# Recognizing an acidic, glycine-rich site on a SnoaL-like domain

A surface rich in glycine offers few side chains to grip. At this site on a SnoaL-like domain protein from Microbacteriaceae, a binder must recognize exposed loop backbone, accommodate several carboxylates and cover scattered nonpolar groups. The binder here is an antibody Fv, numbered sequentially along each chain. Every structure and binding effect described is computed, not measured.

Target sequence: MATTETYDIYDAATVPPVVAQYMVAQGDGTDPETIAQAFTSDAHVNDEGIDYNGEDGVRAWLNKTVGESTYTTTLTGQRQDGPDKWTVIAHLEGDFPGGVVDLPFRFTLRGDKIAKLIIAF

Starting heavy and light chains: VH: EVQLVESGGGLMRPGGSLKLSCAASGFTVGSYLMSWVRQTPEKRLEWVAYIMPMGDTSYYADTEKGRFTISRDNAKNTLYLQLSSLKIEDTAMYYCVRGQVSLGLPLYWGQGTSVTVSS VL: DIKMTQSPSSMYASLGERVTFTCKASQDVKKWLSWFQQRPGKSPKTLIYRTSNLADGVPSRFSGSGSGQDYSLTISSLEYEDMGVYFCLQERKNSATFGGGTKLELK

This is the structural model for those sequences.
Amino acid sequence: MATTETYDIYDAATVPPVVAQYMVAQGDGTDPETIAQAFTSDAHVNDEGIDYNGEDGVRAWLNKTVGESTYTTTLTGQRQDGPDKWTVIAHLEGDFPGGVVDLPFRFTLRGDKIAKLIIAF
Amino acid sequence: EVQLVESGGGLMRPGGSLKLSCAASGFTVGSYLMSWVRQTPEKRLEWVAYIMPMGDTSYYADTEKGRFTISRDNAKNTLYLQLSSLKIEDTAMYYCVRGQVSLGLPLYWGQGTSVTVSS
Amino acid sequence: DIKMTQSPSSMYASLGERVTFTCKASQDVKKWLSWFQQRPGKSPKTLIYRTSNLADGVPSRFSGSGSGQDYSLTISSLEYEDMGVYFCLQERKNSATFGGGTKLELK
């Protein structure tokens, strides 16, 4: 079953700075507490069906996921889905099952911070 | 809550074909890494196949050599395993399992459906 | 393929005892290693994923550790409900291999 979603080629200069900064920081060894500053205090993250809410939830999620896997990330696509909604496509290659996947990151922003992040296919 | 219910197992002769089904609830099968794992009469666990989220990209254990096909029907929220050219060594309990790309396989197991291949 | 060796094939232990299971891979599995429990007559249940992460609903007496080719699962204080067979699984990339299992019985 083929689905065709059209994305522009990723260009960090044309997405909101907080989105570009997050996509780099989550994979470059940046401290989870520093990454957490990009999120609103009431932020909601859904990572492949698991919800994390508020400051405590986001910190727990970051501490759980940062540094757990070794894979390379190439940002390949972007799309603005609304005034404060953006999707970035991350091409991952690594030691996880399948070894290669295109994983959407779906952001909802509030001001210059992330209010919602859905990482799901 | 996540539920996986397998069906379609039975008694078969060598060379036969069978299609196993796994009805899922509590989540959308198309958004997850889905797999079949079997347990032989000797109680050994063997991975059979898995299918990646959002597409038809699938991986198979070498022992299947093109005899099995994993697929899903998102409208029915159901995972399938088509077994063909059955051999006696395919006798096993077949489990449907759900994983996650970031967390691995398997995380959730069904109850299994029994396949017996004998002359 | 990556081979997984679990030994011993069975062990006996007393309630309250600390129990450690081991699993050795034929090559580096990059911590893509999970542990499963199968109680008699039941389907397997995931205990630990990605070496050390407890699956939902698994008691904290279970823990996992390891790296490279050598991994272990520990029950800090054995309870009656912990009887069964324990399997490891490596799932690095598009390869997936279970160990042969270790049966745990009460003394």
């Amino acid at each position: 079953m083929a689905t065709t979603e059209t994305y522009d080629i990723y260009d960090a200069a044309t997405v909101p700075p907080v989105v570009a900064q997050y996509m780099v920081a989550q994979g470059d060894g940046t401290d989870p507490e520093t990454i957490a500053q990009a999120f609103t205090s009431d932020a909601h993250v859904n990572d492949e069906g698991i919800d994390y809410n508020g400051e405590d939830g986001v910190r727990a999620w970051l501490n759980k996921t940062v540094g757990e896997s070794t894979y390379t990330t190439t940002l390949t696509g972007q799309r603005q889905d609304g005034p404060d909604k953006w999707t970035v496509i991350a091409h991952l290659e690594g030691d996880f099952p399948g070894g290669v996947v295109d994983l959407p990151f779906r952001f909802t922003l509030r001001g210059d911070k992330i209010a919602k992040l859905i990482i799901a296919f | 809550e996540v539920q996986l219910v397998e069906s379609g197992g039975g008694l078969m002769r060598p060379g036969g074909s069978l299609k196993l089904s796994c009805a899922a609830s509590g989540f959308t099968v198309g958004s997850y890494l889905m797999s079949w794992v079997r347990q032989t009469p000797e109680k050994r666990l063997e991975w059979v196949a898995y299918i990646m989220p959002m597409g038809d990209t699938s991986y198979y254990a070498d022992t299947e050599k093109g005899r099995f096909t994993i697929s899903r029907d998102n409208a029915k929220n159901t995972l399938y395993l088509q077994l063909s050219s059955l051999k006696i060594e395919d006798t096993a309990m077949y489990y449907c399992v759900r994983g996650q790309v970031s967390l691995g396989l398997p995380l959730y197991w069904g109850q299994g459906t029994s396949v017996t291949v004998s002359s | 393929d990556i081979k997984m060796t679990q030994s011993p094939s069975s062990m006996y232990a007393s309630l309250g005892e600390r129990v450690t299971f081991t699993c050795k891979a034929s090559q580096d599995v990059k911590k893509w290693l999970s542990w499963f429990q199968q109680r008699p007559g039941k389907s397997p249940k995931t205990l630990i994923y990605r070496t050390s992460n407890l699956a939902d609903g698994v008691p904290s007496r279970f823990s996992g550790s390891g790296s490279g080719q050598d991994y272990s699962l520990t029950i800090s204080s054995l309870e009656y409900e912990d009887m069964g067979v324990y399997f490891c699984l490596q799932e690095r990339k598009n390869s997936a291999t279970f160990g042969g299992g270790t049966k745990l019985e009460l003394k």

Both chains initially surround the target loop G94–G98, while heavy-chain loops also reach target E48 and F121. Each design is made from, and compared with, the best so far, called the template.

## 1. Light-chain R92I

R92, in CDR-L3, rests against target D95 and forms a salt bridge with it. Predicted affinity is essentially unchanged by the substitution, and the template stays. Isoleucine keeps the packing, while light-chain K30 takes up a salt bridge to D95, probably compensating for the lost charge.

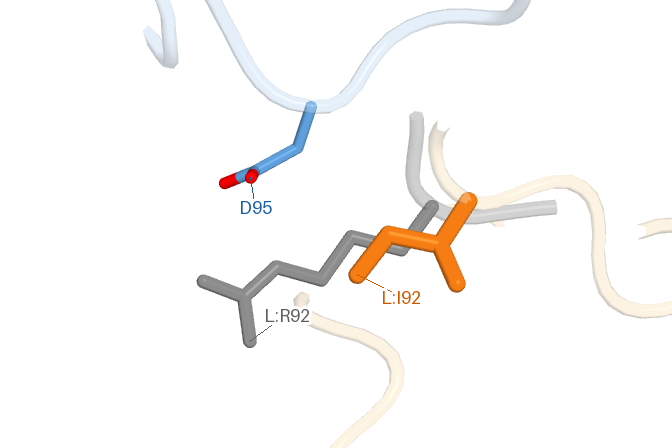
Light-chain R92I beside target D95, with the old side chain gray, the new one orange and target residues blue. Each close-up shows one of several predicted models, with close polar atoms joined by dashes; the description keeps to bonds found in a majority of the models.

## 2. Heavy-chain G104F

G104, in CDR-H3, has no stable target contact. Phenylalanine is predicted to be harmless but is not adopted. Its ring reaches target P97 as light-chain E91 loses that contact, so it may merely exchange one interaction for another.

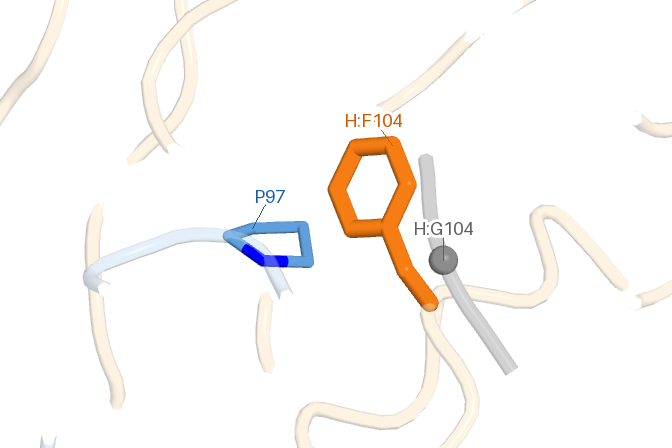
Heavy-chain G104F with target P97.

## 3. Light-chain N53D

N53, in CDR-L2, makes no lasting contact with the target. Predicted affinity holds level, leaving the template in place. Aspartate meets target K64 without forming a salt bridge, and the bridge from light-chain R50 to target E68 disappears. Proximity to an opposite charge is apparently not enough.

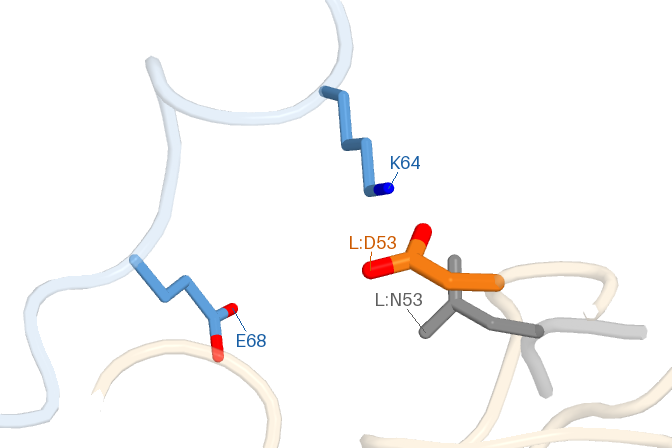
Light-chain N53D near target K64 and E68.

## 4. Heavy-chain Y50I

Y50, in CDR-H2, lies against target P97 and G98 and hydrogen-bonds to the G98 backbone. The substitution is predicted to be harmless, though it is not kept. Isoleucine makes none of these contacts, suggesting that the tyrosine is dispensable where other residues already enclose the loop.

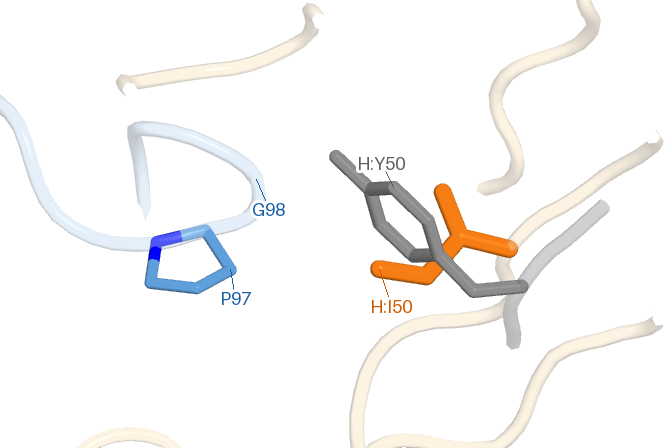
Heavy-chain Y50I with target P97 and G98.

## 5. Heavy-chain Q100P + light-chain K93R + N94D

Heavy-chain Q100 packs against target E48 and hydrogen-bonds to its backbone. Light-chain K93 contacts target G94 and D95 and pairs backbone to backbone with D95, F96 and G98, while light-chain N94 only grazes G98. Predicted affinity falls sharply, and the design is discarded. No reliable bound arrangement emerges. Proline cannot reproduce glutamine's hydrogen bonding, and the other changes could disturb CDR-L3, but their effects cannot be separated.

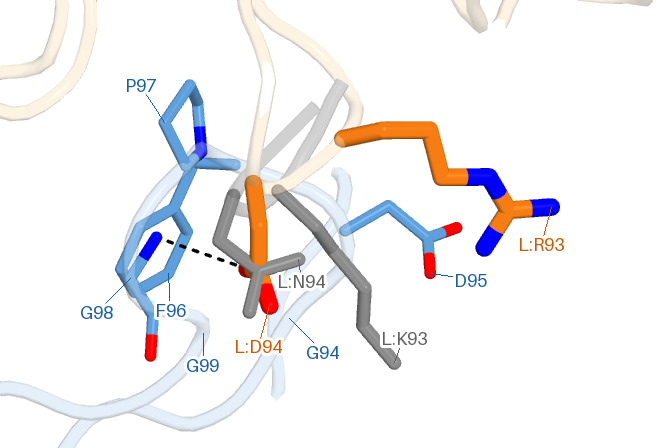
Light-chain K93R + N94D beside target residues G94–G99.

## 6. Light-chain N94V

N94 lies in CDR-L3, just brushing target G98. Valine alone is predicted to be severely harmful and is rejected. The complex again lacks a dependable model, a result that so slight a contact cannot explain. Asparagine may support the loop shape that presents its neighbor's backbone to the target, which would also fit the previous design.

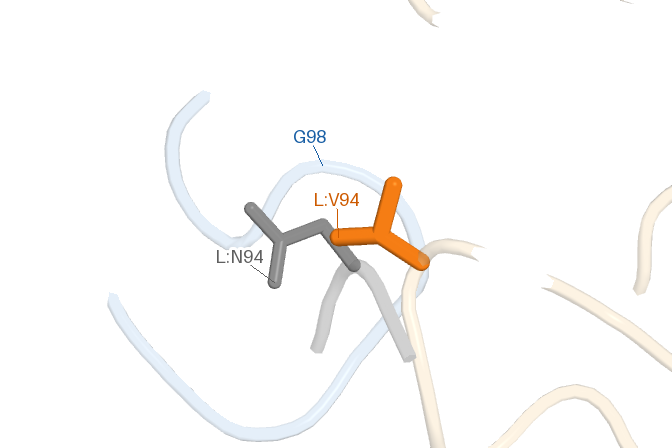
Light-chain N94V near target G98.

## 7. Heavy-chain S31M + light-chain W32F + K93N

Heavy-chain S31 hydrogen-bonds to the backbone of target F121. Light-chain W32 covers target D95, F96 and P97 and bonds to the D95 backbone, while light-chain K93 pairs with the same loop. Predicted affinity decreases steeply, so the template stands. The binding geometry becomes uncertain. Removing a hydroxyl, shrinking an aromatic ring and shortening the lysine may each contribute.

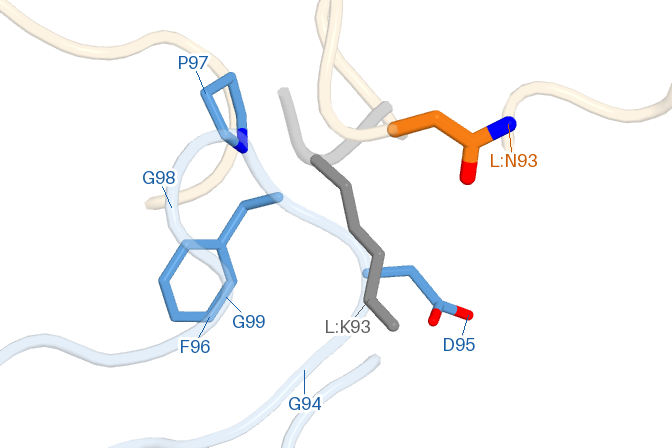
Light-chain K93N beside target residues G94–G99.

## 8. Light-chain K30R

K30, in CDR-L1, leans on target D95. Arginine leaves predicted affinity about the same and is not retained. It adds a salt bridge to D95 and touches target T70, but other contacts lapse, including the bridge to target E68. A second cation may offer little when light-chain R92 already pairs with D95.

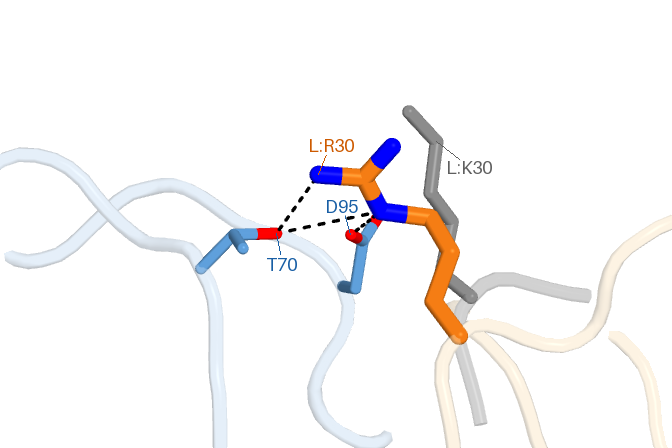
Light-chain K30R with target T70 and D95.

## 9. Light-chain N53Y

The template's N53 has no persistent target partner. Tyrosine is predicted to be neutral, and asparagine stays. The new side chain lies against target K64 and hydrogen-bonds to its backbone, while light-chain contacts with target G94 and P97 are lost. As with aspartate, reaching this helix seems to bring no net benefit.

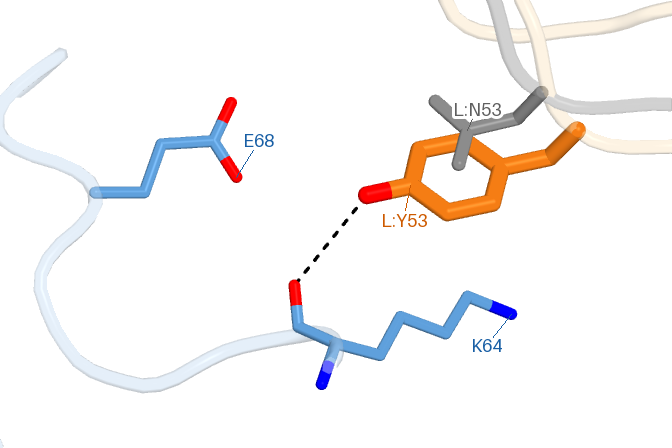
Light-chain N53Y near target K64 and E68.

## 10. Heavy-chain M54Q

M54, in CDR-H2, rests on target F121. Predicted affinity increases, and this design becomes the template. Glutamine preserves the contact without adding a hydrogen bond to the target, so the contacts leave the gain unexplained. An amide of similar length may suit a partly exposed position better than a thioether.

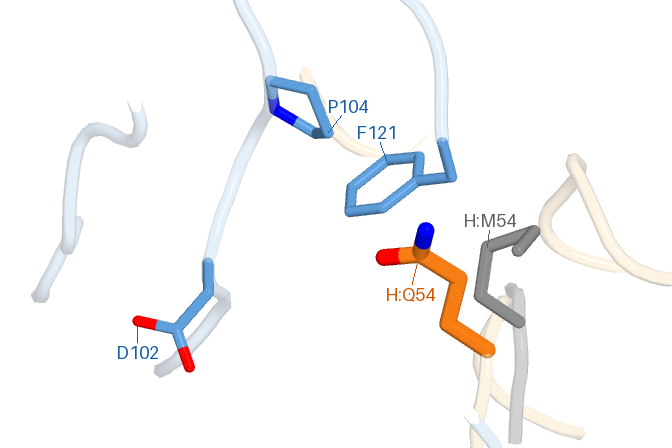
Heavy-chain M54Q with target D102, P104 and F121.

## 11. Heavy-chain Y50T + Q100R + light-chain Y49R

In the current template, heavy-chain Y50 touches target P97 and bonds to the G98 backbone. Heavy-chain Q100 hydrogen-bonds to the backbones of target D47 and E48 and contacts E48 and I50. Light-chain Y49, a framework residue, hydrogen-bonds to target K64.

Together the substitutions are predicted to be helpful, and all three are carried forward. Heavy-chain T50 leaves the interface, and light-chain R49 only skims target P97. Heavy-chain R100 retains the packing and the bond to the E48 backbone. Added positive charge may complement this acidic surface, although no new salt bridge appears and no single substitution can be credited.

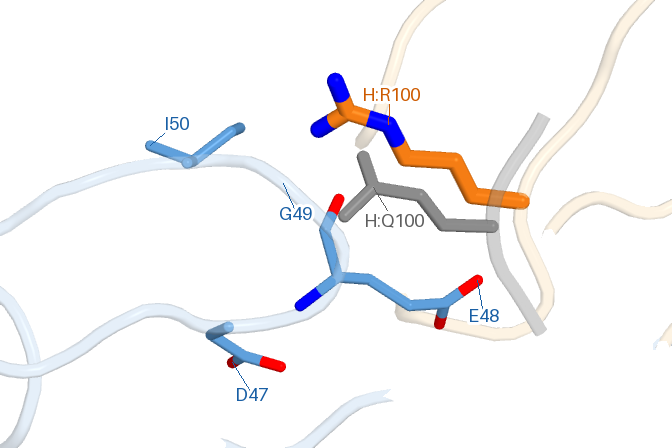
Heavy-chain Q100R with target D47, E48, G49 and I50.

## 12. Heavy-chain L107D

L107, in CDR-H3, makes no regular contact with the target. With aspartate, predicted affinity rises, giving a new template. The aspartate does not engage the target either, so any explanation is indirect. It might stabilize the loop or balance the recently introduced arginines.

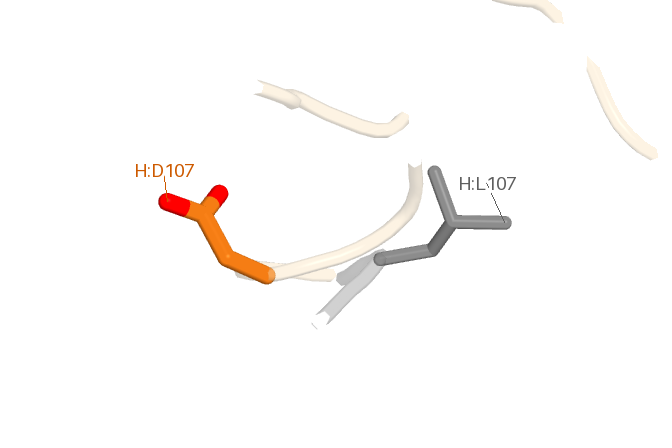
Heavy-chain L107D, with no target residue close enough to be drawn.

## 13. Heavy-chain M52T + S102K + light-chain R92L

Heavy-chain M52 covers target P97 and G98, and heavy-chain S102 hydrogen-bonds to target E48 through both backbone and hydroxyl. Light-chain R92 forms its salt bridge with target D95. The combination is predicted to be harmful and is dropped.

Heavy-chain K102 gains a salt bridge to target D47 and reaches Y71 and L103, but gives up the hydroxyl bond to E48. Heavy-chain T52 scarcely reaches target G98. Light-chain L92 still touches D95, with light-chain K30 supplying the salt bridge. Since isoleucine was tolerated at that position, the heavy-chain changes are likelier causes, though neither is isolated.

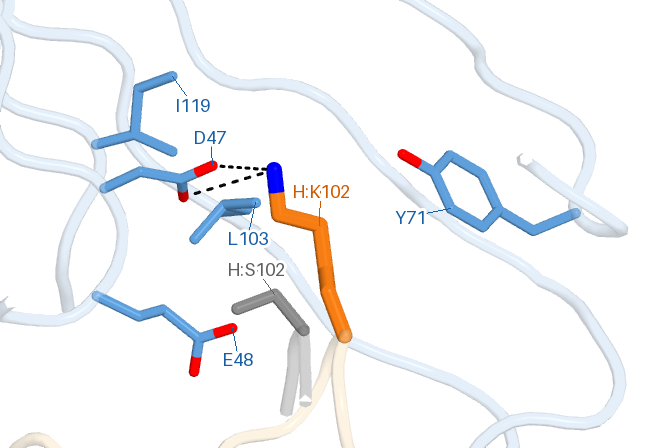
Heavy-chain S102K with target D47, E48, Y71, L103 and I119.

## 14. Heavy-chain P53T

P53, in CDR-H2, sits against target F121. Predicted affinity falls with threonine, so proline remains. The contact itself survives and does not account for the loss. Proline's rigid ring may hold the loop in shape or offer a better nonpolar face to the aromatic ring.

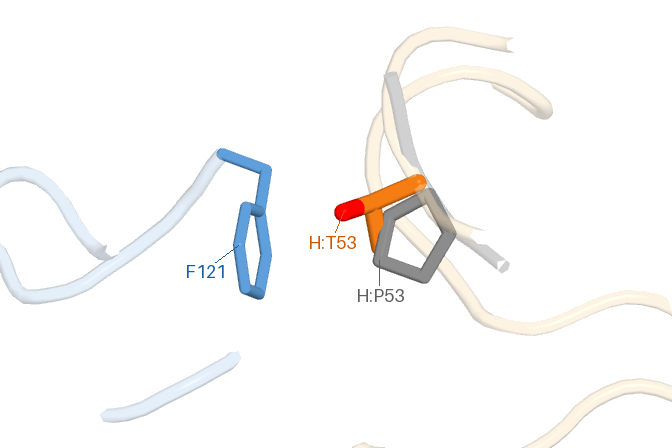
Heavy-chain P53T beside target F121.

## 15. Light-chain K93S

K93 packs along target G94 and D95, its backbone bonding to D95, F96 and G98. Serine decreases predicted affinity and is not adopted. Of these contacts it keeps only the bond to G98, although light-chain W32 and R92 pick up bonds to the target loop's backbone. The lysine side chain may help keep the two backbones aligned.

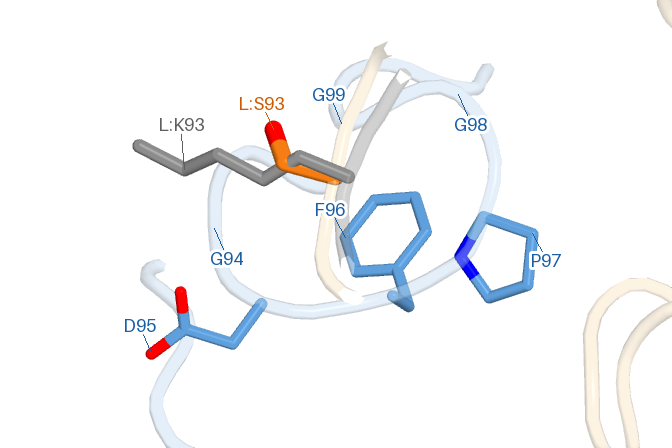
Light-chain K93S beside target residues G94–G99.

## 16. Light-chain R50S

R50, in CDR-L2, forms a salt bridge with target E68. The substitution is predicted to be harmless, and the template is unchanged. Serine makes no lasting target contact, implying that the bridge contributes little, perhaps because water competes well for both charges.

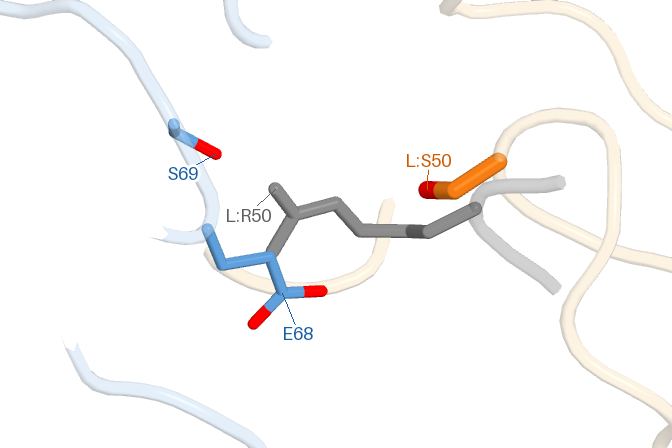
Light-chain R50S near target E68 and S69.

## 17. Heavy-chain V101I

Heavy-chain V101, in CDR-H3, nestles against target F96, V101 and F121, and its backbone bonds to target E48. Predicted affinity shows no clear change, and valine is retained. Isoleucine makes the same contacts, so this hydrophobic patch seems to accept an extra carbon without rewarding it.

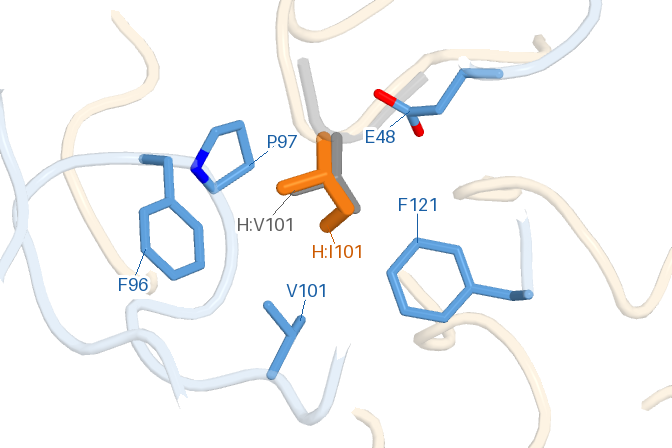
Heavy-chain V101I with target E48, F96, P97, V101 and F121.

## What the target wants from a binder

Design 12 is the best overall, carrying heavy-chain Y50T + M54Q + Q100R + L107D and light-chain Y49R. Its predicted affinity is far above that of the starting antibody, although confidence in the modelled interface is only moderate.

Final heavy and light chains: VH: EVQLVESGGGLMRPGGSLKLSCAASGFTVGSYLMSWVRQTPEKRLEWVATIMPQGDTSYYADTEKGRFTISRDNAKNTLYLQLSSLKIEDTAMYYCVRGRVSLGLPDYWGQGTSVTVSS VL: DIKMTQSPSSMYASLGERVTFTCKASQDVKKWLSWFQQRPGKSPKTLIRRTSNLADGVPSRFSGSGSGQDYSLTISSLEYEDMGVYFCLQERKNSATFGGGTKLELK

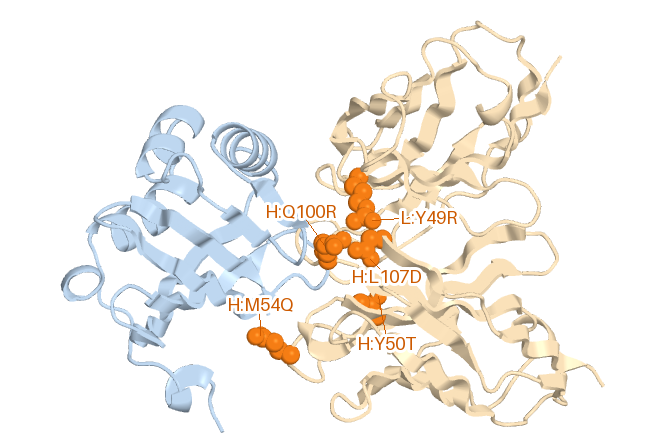
The final complex, with the target pale blue, the binder pale orange and side chains that differ from the start as orange spheres.

The predictions favor preserving the fit to target loop G94–G98. Light-chain K93 pairs with its backbone, apparently supported by light-chain N94, while light-chain W32 and heavy-chain L33, M52 and Y59 supply aromatic and aliphatic cover. Around target F121, they favor proline at heavy-chain 53 and glutamine at 54, with valine or isoleucine at 101.

At target E48, the preferred model uses hydrogen bonds from heavy-chain R100, V101 and S102, though the arginine's benefit is predicted only in combination. Away from the contacts, aspartate is favored over leucine at heavy-chain 107. Heavy-chain Y50 and the individual salt bridges from light-chain R50 and R92 appear dispensable.

The predictions argue against valine at light-chain 94, serine at light-chain 93 and threonine at heavy-chain 53, and give little reason to reach toward target K64. Overall, they favor well-shaped loops and intact backbone pairing over simply adding contacts.